Designing a minibinder for a DUF2267 domain-containing protein

The target, a DUF2267 domain-containing protein from Campylobacterales: MPFPIEYATATQDFYNFMDDVKHKADFHSFHVTYTMVQGVFQTFRSRVTVDEALKFANCLPVALRALFVKDWDVNQVQKEFESFEIMNEDVKSLRSDHNFSRDNAIEIVSSVLLNHVEQVYFSKMMDNMSDEIKLFWNYKSPNI

The starting binder: NSEERAKAAFEKFMDRVAMIFDEAGLKGPYEALDKYGNKFLEAFKTAKNKEELVRKAEELIEKANKEAGFPEEVMEKLKEAARSLAQ

Here is the predicted structure of the unmutated complex.
């Protein structure tokens, strides 16, 4: 079976994404950037169904998909979507003394992620998601 | 090439710094040192030799320490990280 291209480029795609987030957040450390991205993924994941989360994760580059599902307790009680202020506090609460995320982490990560997904496939997935999911990722349908 | 090596060394150093503060759970002190990130990068790009790079790095660490008051154990680890740049 031929090796899928996404696995051949996985490490580079991951570092390209993290470098973009690092630059956008004005960080100088991959370690700090990684924790922030992890916090954003966990904050989103805790507010959607497993089905919604898996459909979203299928659109991610393979190494980001792995990060998205890492340490997932599928039995955790689902949270509601809240204001960005409250949700960004949740991002910072991941190992709080060990988390140096920006106050606008969700907005930063979402702005970068849109440039790192296959647009047609991502749009098809997101067009079927709730308004709250679309808002979290700042997604605007290409169909006016 | 030498600019690429300087940037790579800078990124490795800043990751080690972030890990020192993460292990200590010191968010505020990390932020105080991180403000000097661009000055660290400038030092990596422009230092004449590794001895000068170490001196500039230690100077920036001391400036941040004056601002935030790093624990002694953290200062030892930060100085060790800076001195390893001479290797």
């Amino acid at each position: 079976m031929p090796f899928p291209i996404e696995y051949a480029t996985a490490t580079q795609d991951f570092y390209n994404f993290m470098d973009d987030v690092k630059h956008k957040a004005d960080f100088h450390s991959f370690h700090v950037t990684y924790t922030m991205v992890q916090g954003v993924f966990q904050t989103f994941r805790s507010r959607v169904t497993v089905d919604e989360a898996l459909k979203f994760a299928n659109c991610l580059p393979v190494a980001l998909r792995a990060l998205f599902v890492k340490d997932w307790d599928v039995n955790q009680v689902q949270k509601e979507f809240e204001s960005f202020e409250i949700m960004n506090e949740d991002v910072k609460s991941l190992r709080s003394d060990h988390n140096f995320s920006r106050d606008n982490a969700i907005e930063i990560v979402s702005s970068v992620l849109l440039n790192h997904v296959e647009q047609v496939y991502f749009s098809k997935m997101m067009d079927n998601m709730s308004d709250e999911i679309k808002l979290f990722w700042n997604y605007k349908s290409p169909n006016i | 090439n030498s600019e690429e090596r300087a940037k790579a060394a800078f990124e490795k150093f800043m990751d080690r710094v972030a890990m020192i503060f993460d292990e200590a759970g010191l968010k505020g002190p990390y932020e105080a040192l991180d403000k000097y990130g661009n000055k660290f990068l400038e030092a990596f790009k422009t230092a004449k030799n590794k001895e000068e790079l170490v001196r500039k790095a230690e100077e920036l660490i001391e400036k941040a320490n004056k601002e935030a008051g790093f624990p002694e154990e953290v200062m030892e680890k930060l100085k060790e990280a800076a001195r390893s740049l001479a290797q």

Every structure and every effect on binding described here comes from a computed prediction, not from a measurement.

1. Which way does affinity move with D to G at binder position 34, in helix 2? Prediction: sharply downward. D34 hydrogen-bonds to target H28. Glycine has no side chain to do that and tends to loosen helices, which may explain why the binder cannot be placed reliably. The starting design remains the incumbent, the best so far.

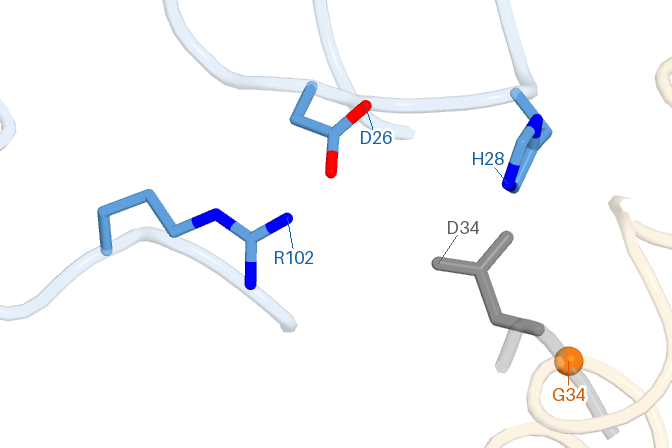
D to G at position 34 near target D26, H28 and R102, with the old side chain gray, the new orange and target residues blue. Here and below, any dashes link polar atoms that lie close in one sampled model; the text goes by what most predictions agree on, which may be fewer bonds.

2. Relative to the incumbent, does P to K at position 29 give a tighter or a looser binder? Prediction: looser. P29, in helix 2, has no lasting contact with the target, yet the variant's placement becomes uncertain. Contacts do not explain this; proline's rigidity may help shape the binder.

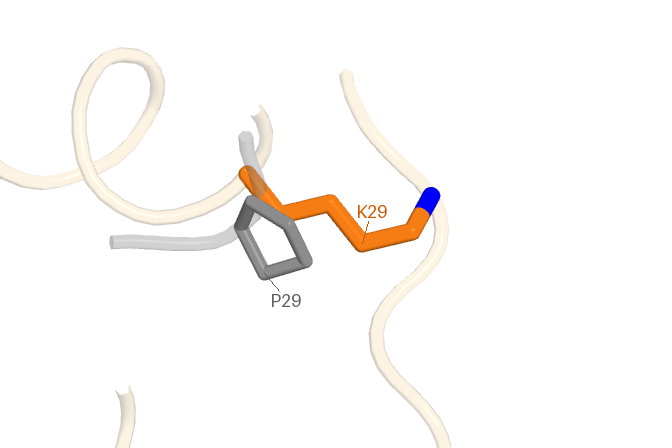
P to K at position 29, with no target residue close enough to draw.

3. Imagine the incumbent with A to E at position 18 and M to L at position 19. How would its affinity compare? Prediction: much lower. In helix 1, A18 grazes target S29, H31, V32 and F100, while M19 rests against H31. No dependable complex emerges. Glutamate may crowd the space around alanine, but neither mutation is tested alone.

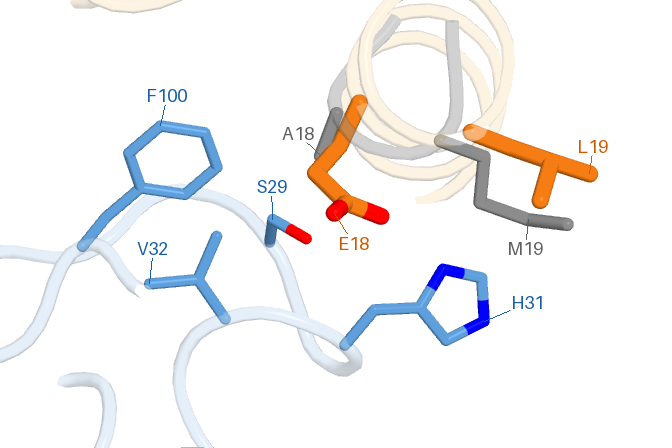
A to E at position 18 and M to L at position 19, near target S29, H31, V32 and F100.

4. Can I order M to I at position 19 with E to K at position 23 without losing binding? Prediction: yes, binding should improve. In helix 1, isoleucine keeps methionine's packing against target H31, and K23 brushes target H98, where glutamate had no regular contact. Either the stiffer side chain or the charge reversal could help. Both mutations enter the incumbent.

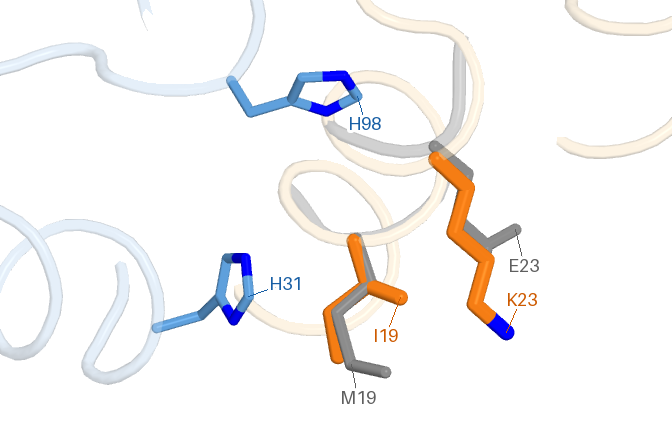
M to I at position 19 and E to K at position 23, near target H31 and H98.

5. Which way does affinity move with L to I at position 26 and Y to L at position 30? Prediction: steeply downward. In helix 2, L26 skims target D97 and F100, and Y30 lies against target V32 and F100. The variant has no convincing placement. Losing tyrosine's ring and hydroxyl is a plausible cause, though isoleucine may contribute.

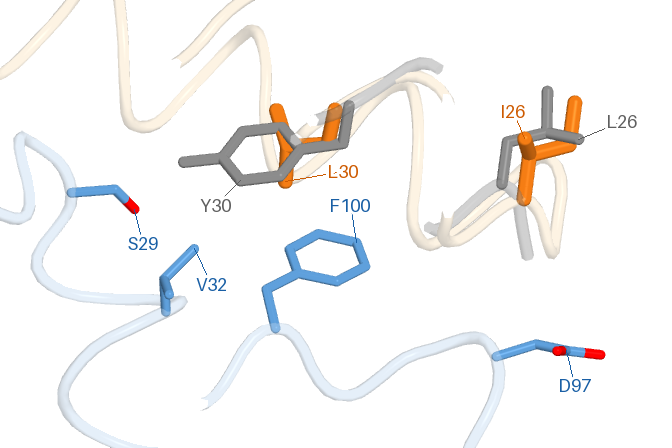
L to I at position 26 and Y to L at position 30, overlaid on the earlier pose near target S29, V32, D97 and F100.

6. Does F to Y at position 21 make the binder tighter or looser? Prediction: much looser. F21, in helix 1, only just reaches target F100, and with tyrosine the binding arrangement is unresolved. The added hydroxyl may be too long or too polar for this spot.

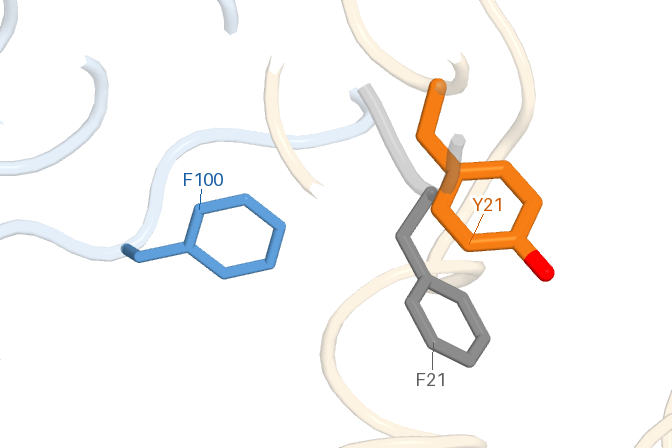
F to Y at position 21, near target F100.

7. Suppose the only mutation is N to S at position 38. How would affinity compare? Prediction: lower. Both side chains make glancing contact with target H28 from helix 2, so the contacts offer no clear explanation.

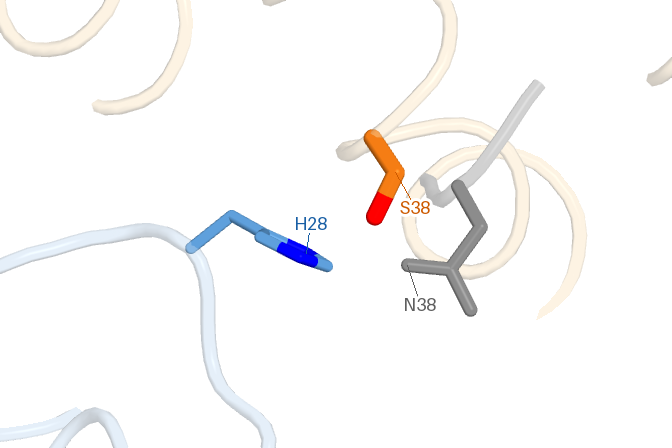
N to S at position 38, near target H28.

8. Can I order I to F at position 19 and keep binding? Prediction: no, binding likely drops. I19 sits snugly against target H31, whereas phenylalanine hardly reaches it. The larger, flat ring seems to fit this helix 1 site less well.

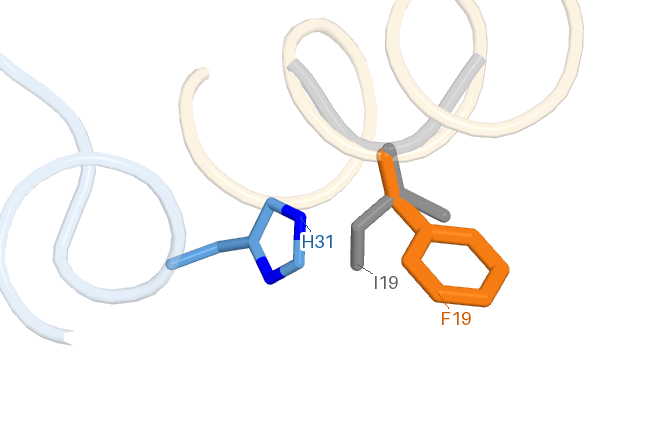
I to F at position 19, near target H31.

9. Where does affinity go with D to Q at position 15? Prediction: far downward. From helix 1, D15 nestles against target S29 and F30 and hydrogen-bonds to S29 and the backbone of F30 and H31. Glutamine yields no reliable complex. A short carboxylate probably suits those backbone NH groups better than a longer, neutral amide.

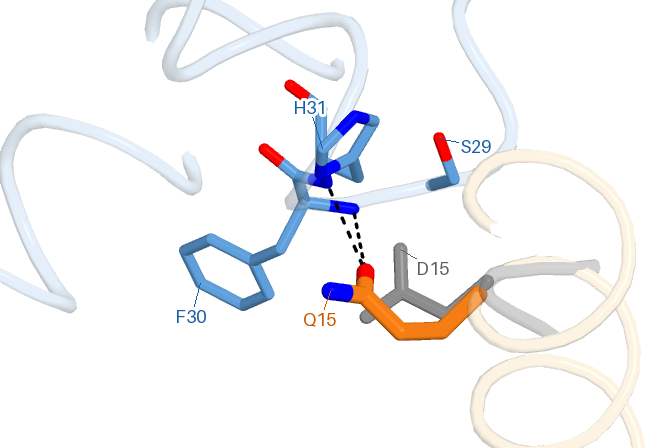
D to Q at position 15, near target S29, F30 and H31.

10. Is the variant with K to Q at position 7 tighter or looser than the incumbent? Prediction: looser. K7, in helix 1, brushes target H23, and glutamine loses that touch. So faint a contact explains little, although the missing positive charge might matter.

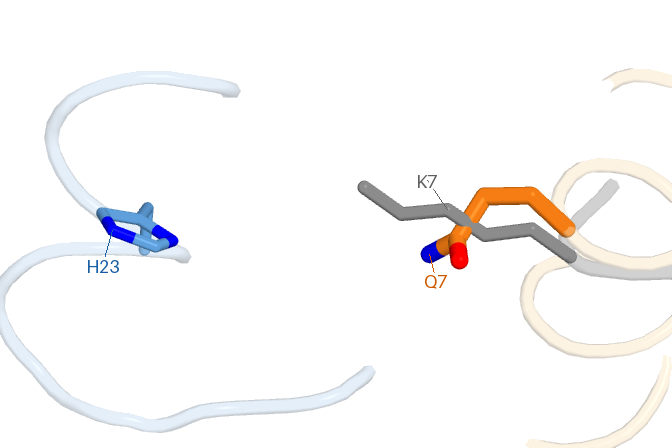
K to Q at position 7, near target H23.

11. Picture the incumbent with only Y to F at position 30. How would its affinity compare? Prediction: much lower. Phenylalanine retains the ring that meets target V32 and F100, yet the binder's position becomes doubtful. This points to the hydroxyl, although no hydrogen bond is identified for it.

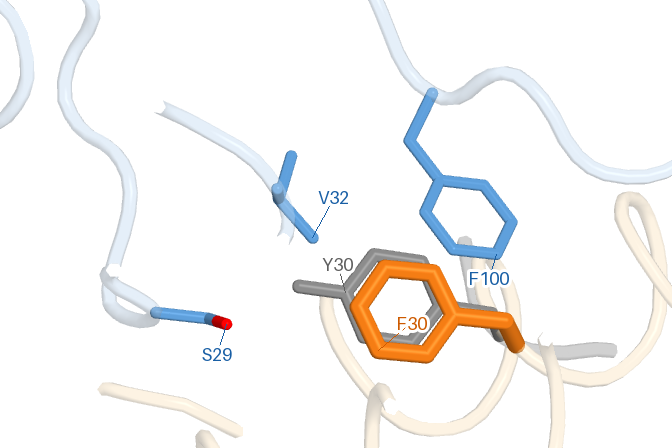
Y to F at position 30, near target S29, V32 and F100.

12. Can I order D to W at position 15 without sacrificing binding? Prediction: no, binding likely drops steeply. Tryptophan cannot reproduce aspartate's hydrogen bonds to the target's S29 to H31 stretch, and it is probably too bulky there. No trustworthy complex results.

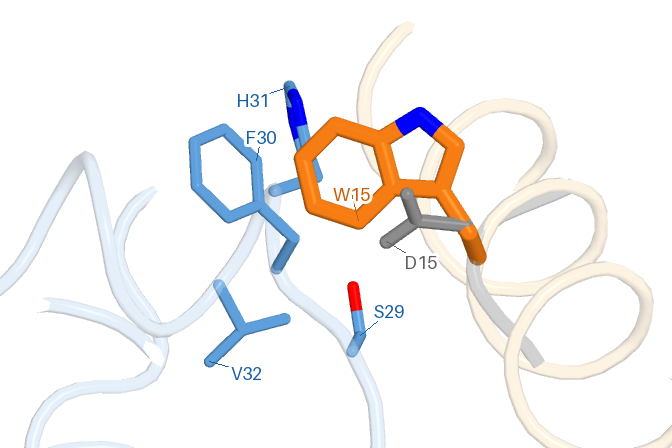
D to W at position 15, overlaid on the earlier pose near target S29, F30, H31 and V32.

13. Which way does affinity move with D to P at position 15 and A to Q at position 18? Prediction: sharply downward, with the placement left uncertain. Proline removes the carboxylate that grips target S29 to H31 and may kink helix 1. Glutamine adds bulk where alanine already grazes the target. Their separate effects are unknown.

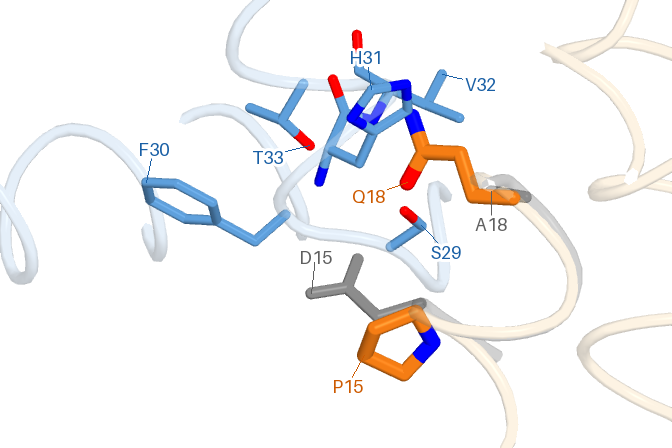
D to P at position 15 and A to Q at position 18, overlaid on the earlier pose near target S29 to T33.

14. Does D to E at position 34 give a tighter or a looser binder? Prediction: looser. The longer acid trades the hydrogen bond to target H28 for a salt bridge with target R102. Aspartate's shorter reach apparently suits this site, so charge alone is not enough.

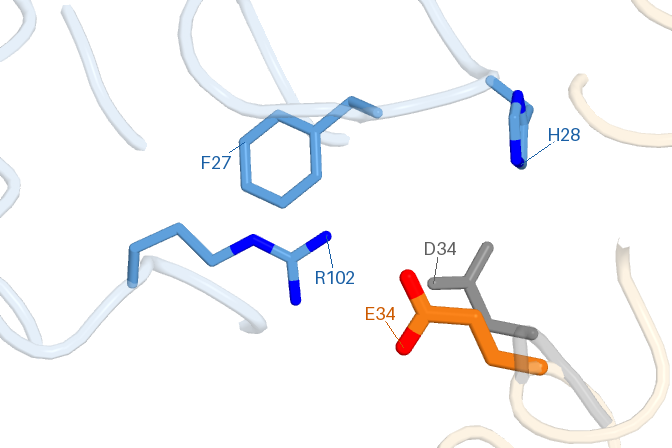
D to E at position 34, near target F27, H28 and R102.

15. Imagine a version differing only by K to F at position 27. How would its affinity compare? Prediction: higher. In helix 2, lysine lies against target N99 and F100 and hydrogen-bonds to the N99 backbone. Phenylalanine instead meets the target's own F27, F100 and S101, and aromatic packing probably outweighs the lost bond. Binder E31 also gains a salt bridge with target R102, and binder D34 gains backbone-mediated hydrogen bonds with target H28. This variant becomes the incumbent.

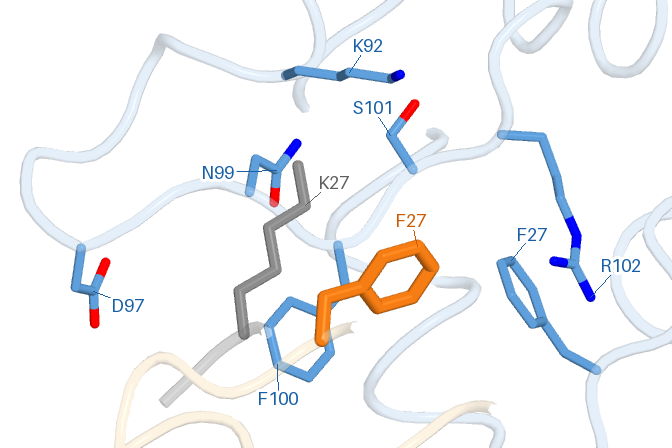
K to F at position 27, near target F27, K92, D97 and N99 to R102.

16. Can I order Y to F at position 30 on this new incumbent without losing binding? Prediction: no, binding likely falls a long way. Y30 still rests against target V32 and F100, and removing its hydroxyl again leaves the complex unresolved. The new ring at binder position 27 does not compensate.

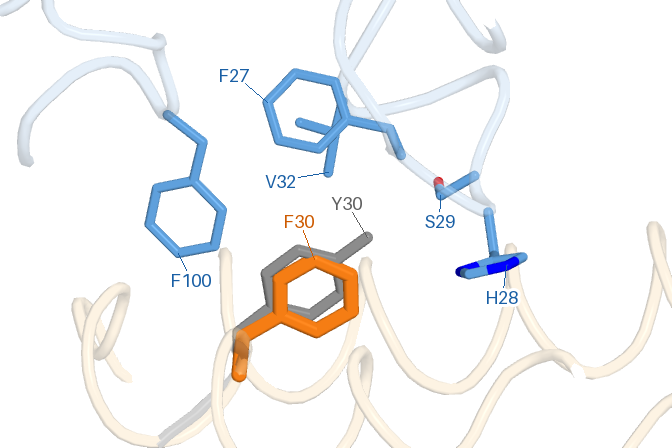
Y to F at position 30, overlaid on the earlier pose near target F27, H28, S29, V32 and F100.

17. Where does affinity go with F to L at position 21? Prediction: strongly upward. F21 leans on target F100, while leucine has no persistent target contact, and the binder shifts. Binder E11, D15 and F27 gain packing against target H28, S29 and H31, respectively. Binder D22 leaves target F100, E31 loses its salt bridge with R102, and the D34 backbone loses its bond to H28. A smaller side chain may let the binder settle better, consistent with the larger tyrosine faring poorly. The mutation joins the incumbent.

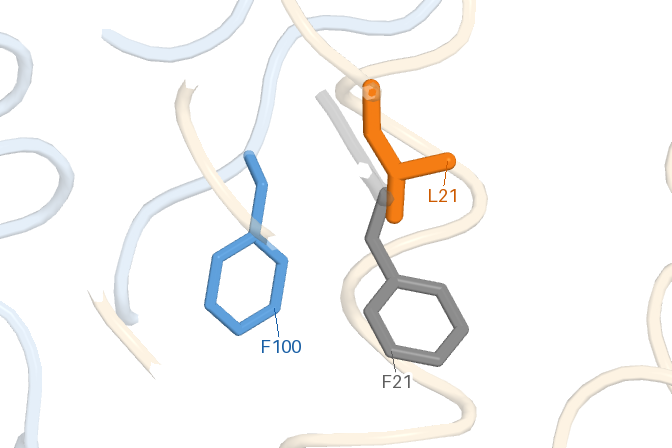
F to L at position 21, near target F100.

18. Is the variant with D to Y at position 34 and N to K at position 38 tighter or looser? Prediction: much looser, with no dependable placement. In the shifted helix 2, D34 touches target F100 and forms a salt bridge with R102, while N38 hydrogen-bonds to target D26 and H28. Both replacements are bigger and alter the charge, so either could disrupt this polar patch.

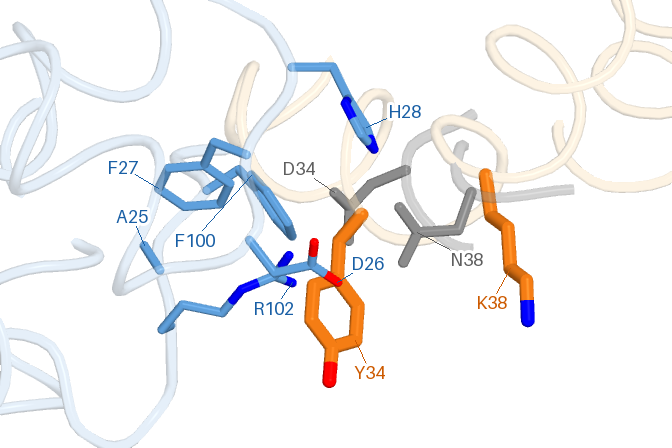
D to Y at position 34 and N to K at position 38, overlaid on the earlier pose near target A25 to H28, F100 and R102.

The best design is the incumbent from round 17: NSEERAKAAFEKFMDRVAIILDKAGLFGPYEALDKYGNKFLEAFKTAKNKEELVRKAEELIEKANKEAGFPEEVMEKLKEAARSLAQ

It carries M to I at position 19, F to L at 21, E to K at 23 and K to F at 27. Its interface is modelled with confidence, and its predicted binding is far better than the starting design's.

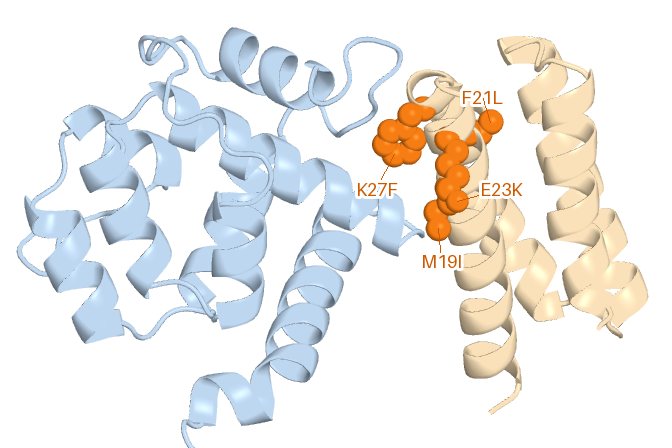
The final complex, with the target pale blue, the binder pale orange and side chains that differ from the start as orange spheres.

For this target, the predictions favor short acids at binder positions 15 and 34: D15 for target S29 and the adjoining backbone, and D34 near H28 and R102. They favor phenylalanine at 27 and tyrosine at 30 against target V32 and F100, isoleucine over phenylalanine at 19 against H31, and asparagine at 38 beside D26 and H28. Position 21 does best with leucine, and binder P29 and K7 are worth keeping.

Binder F10, E11 and M14 also cover target H28, while E11 and D22 form salt bridges with target K22 and R95, though these positions are never varied. The predictions argue against replacing either D15 or D34, removing the Y30 hydroxyl, or putting aromatic rings at 19 or 21. Enlarging A18 also looks risky, but that evidence comes only from paired mutations.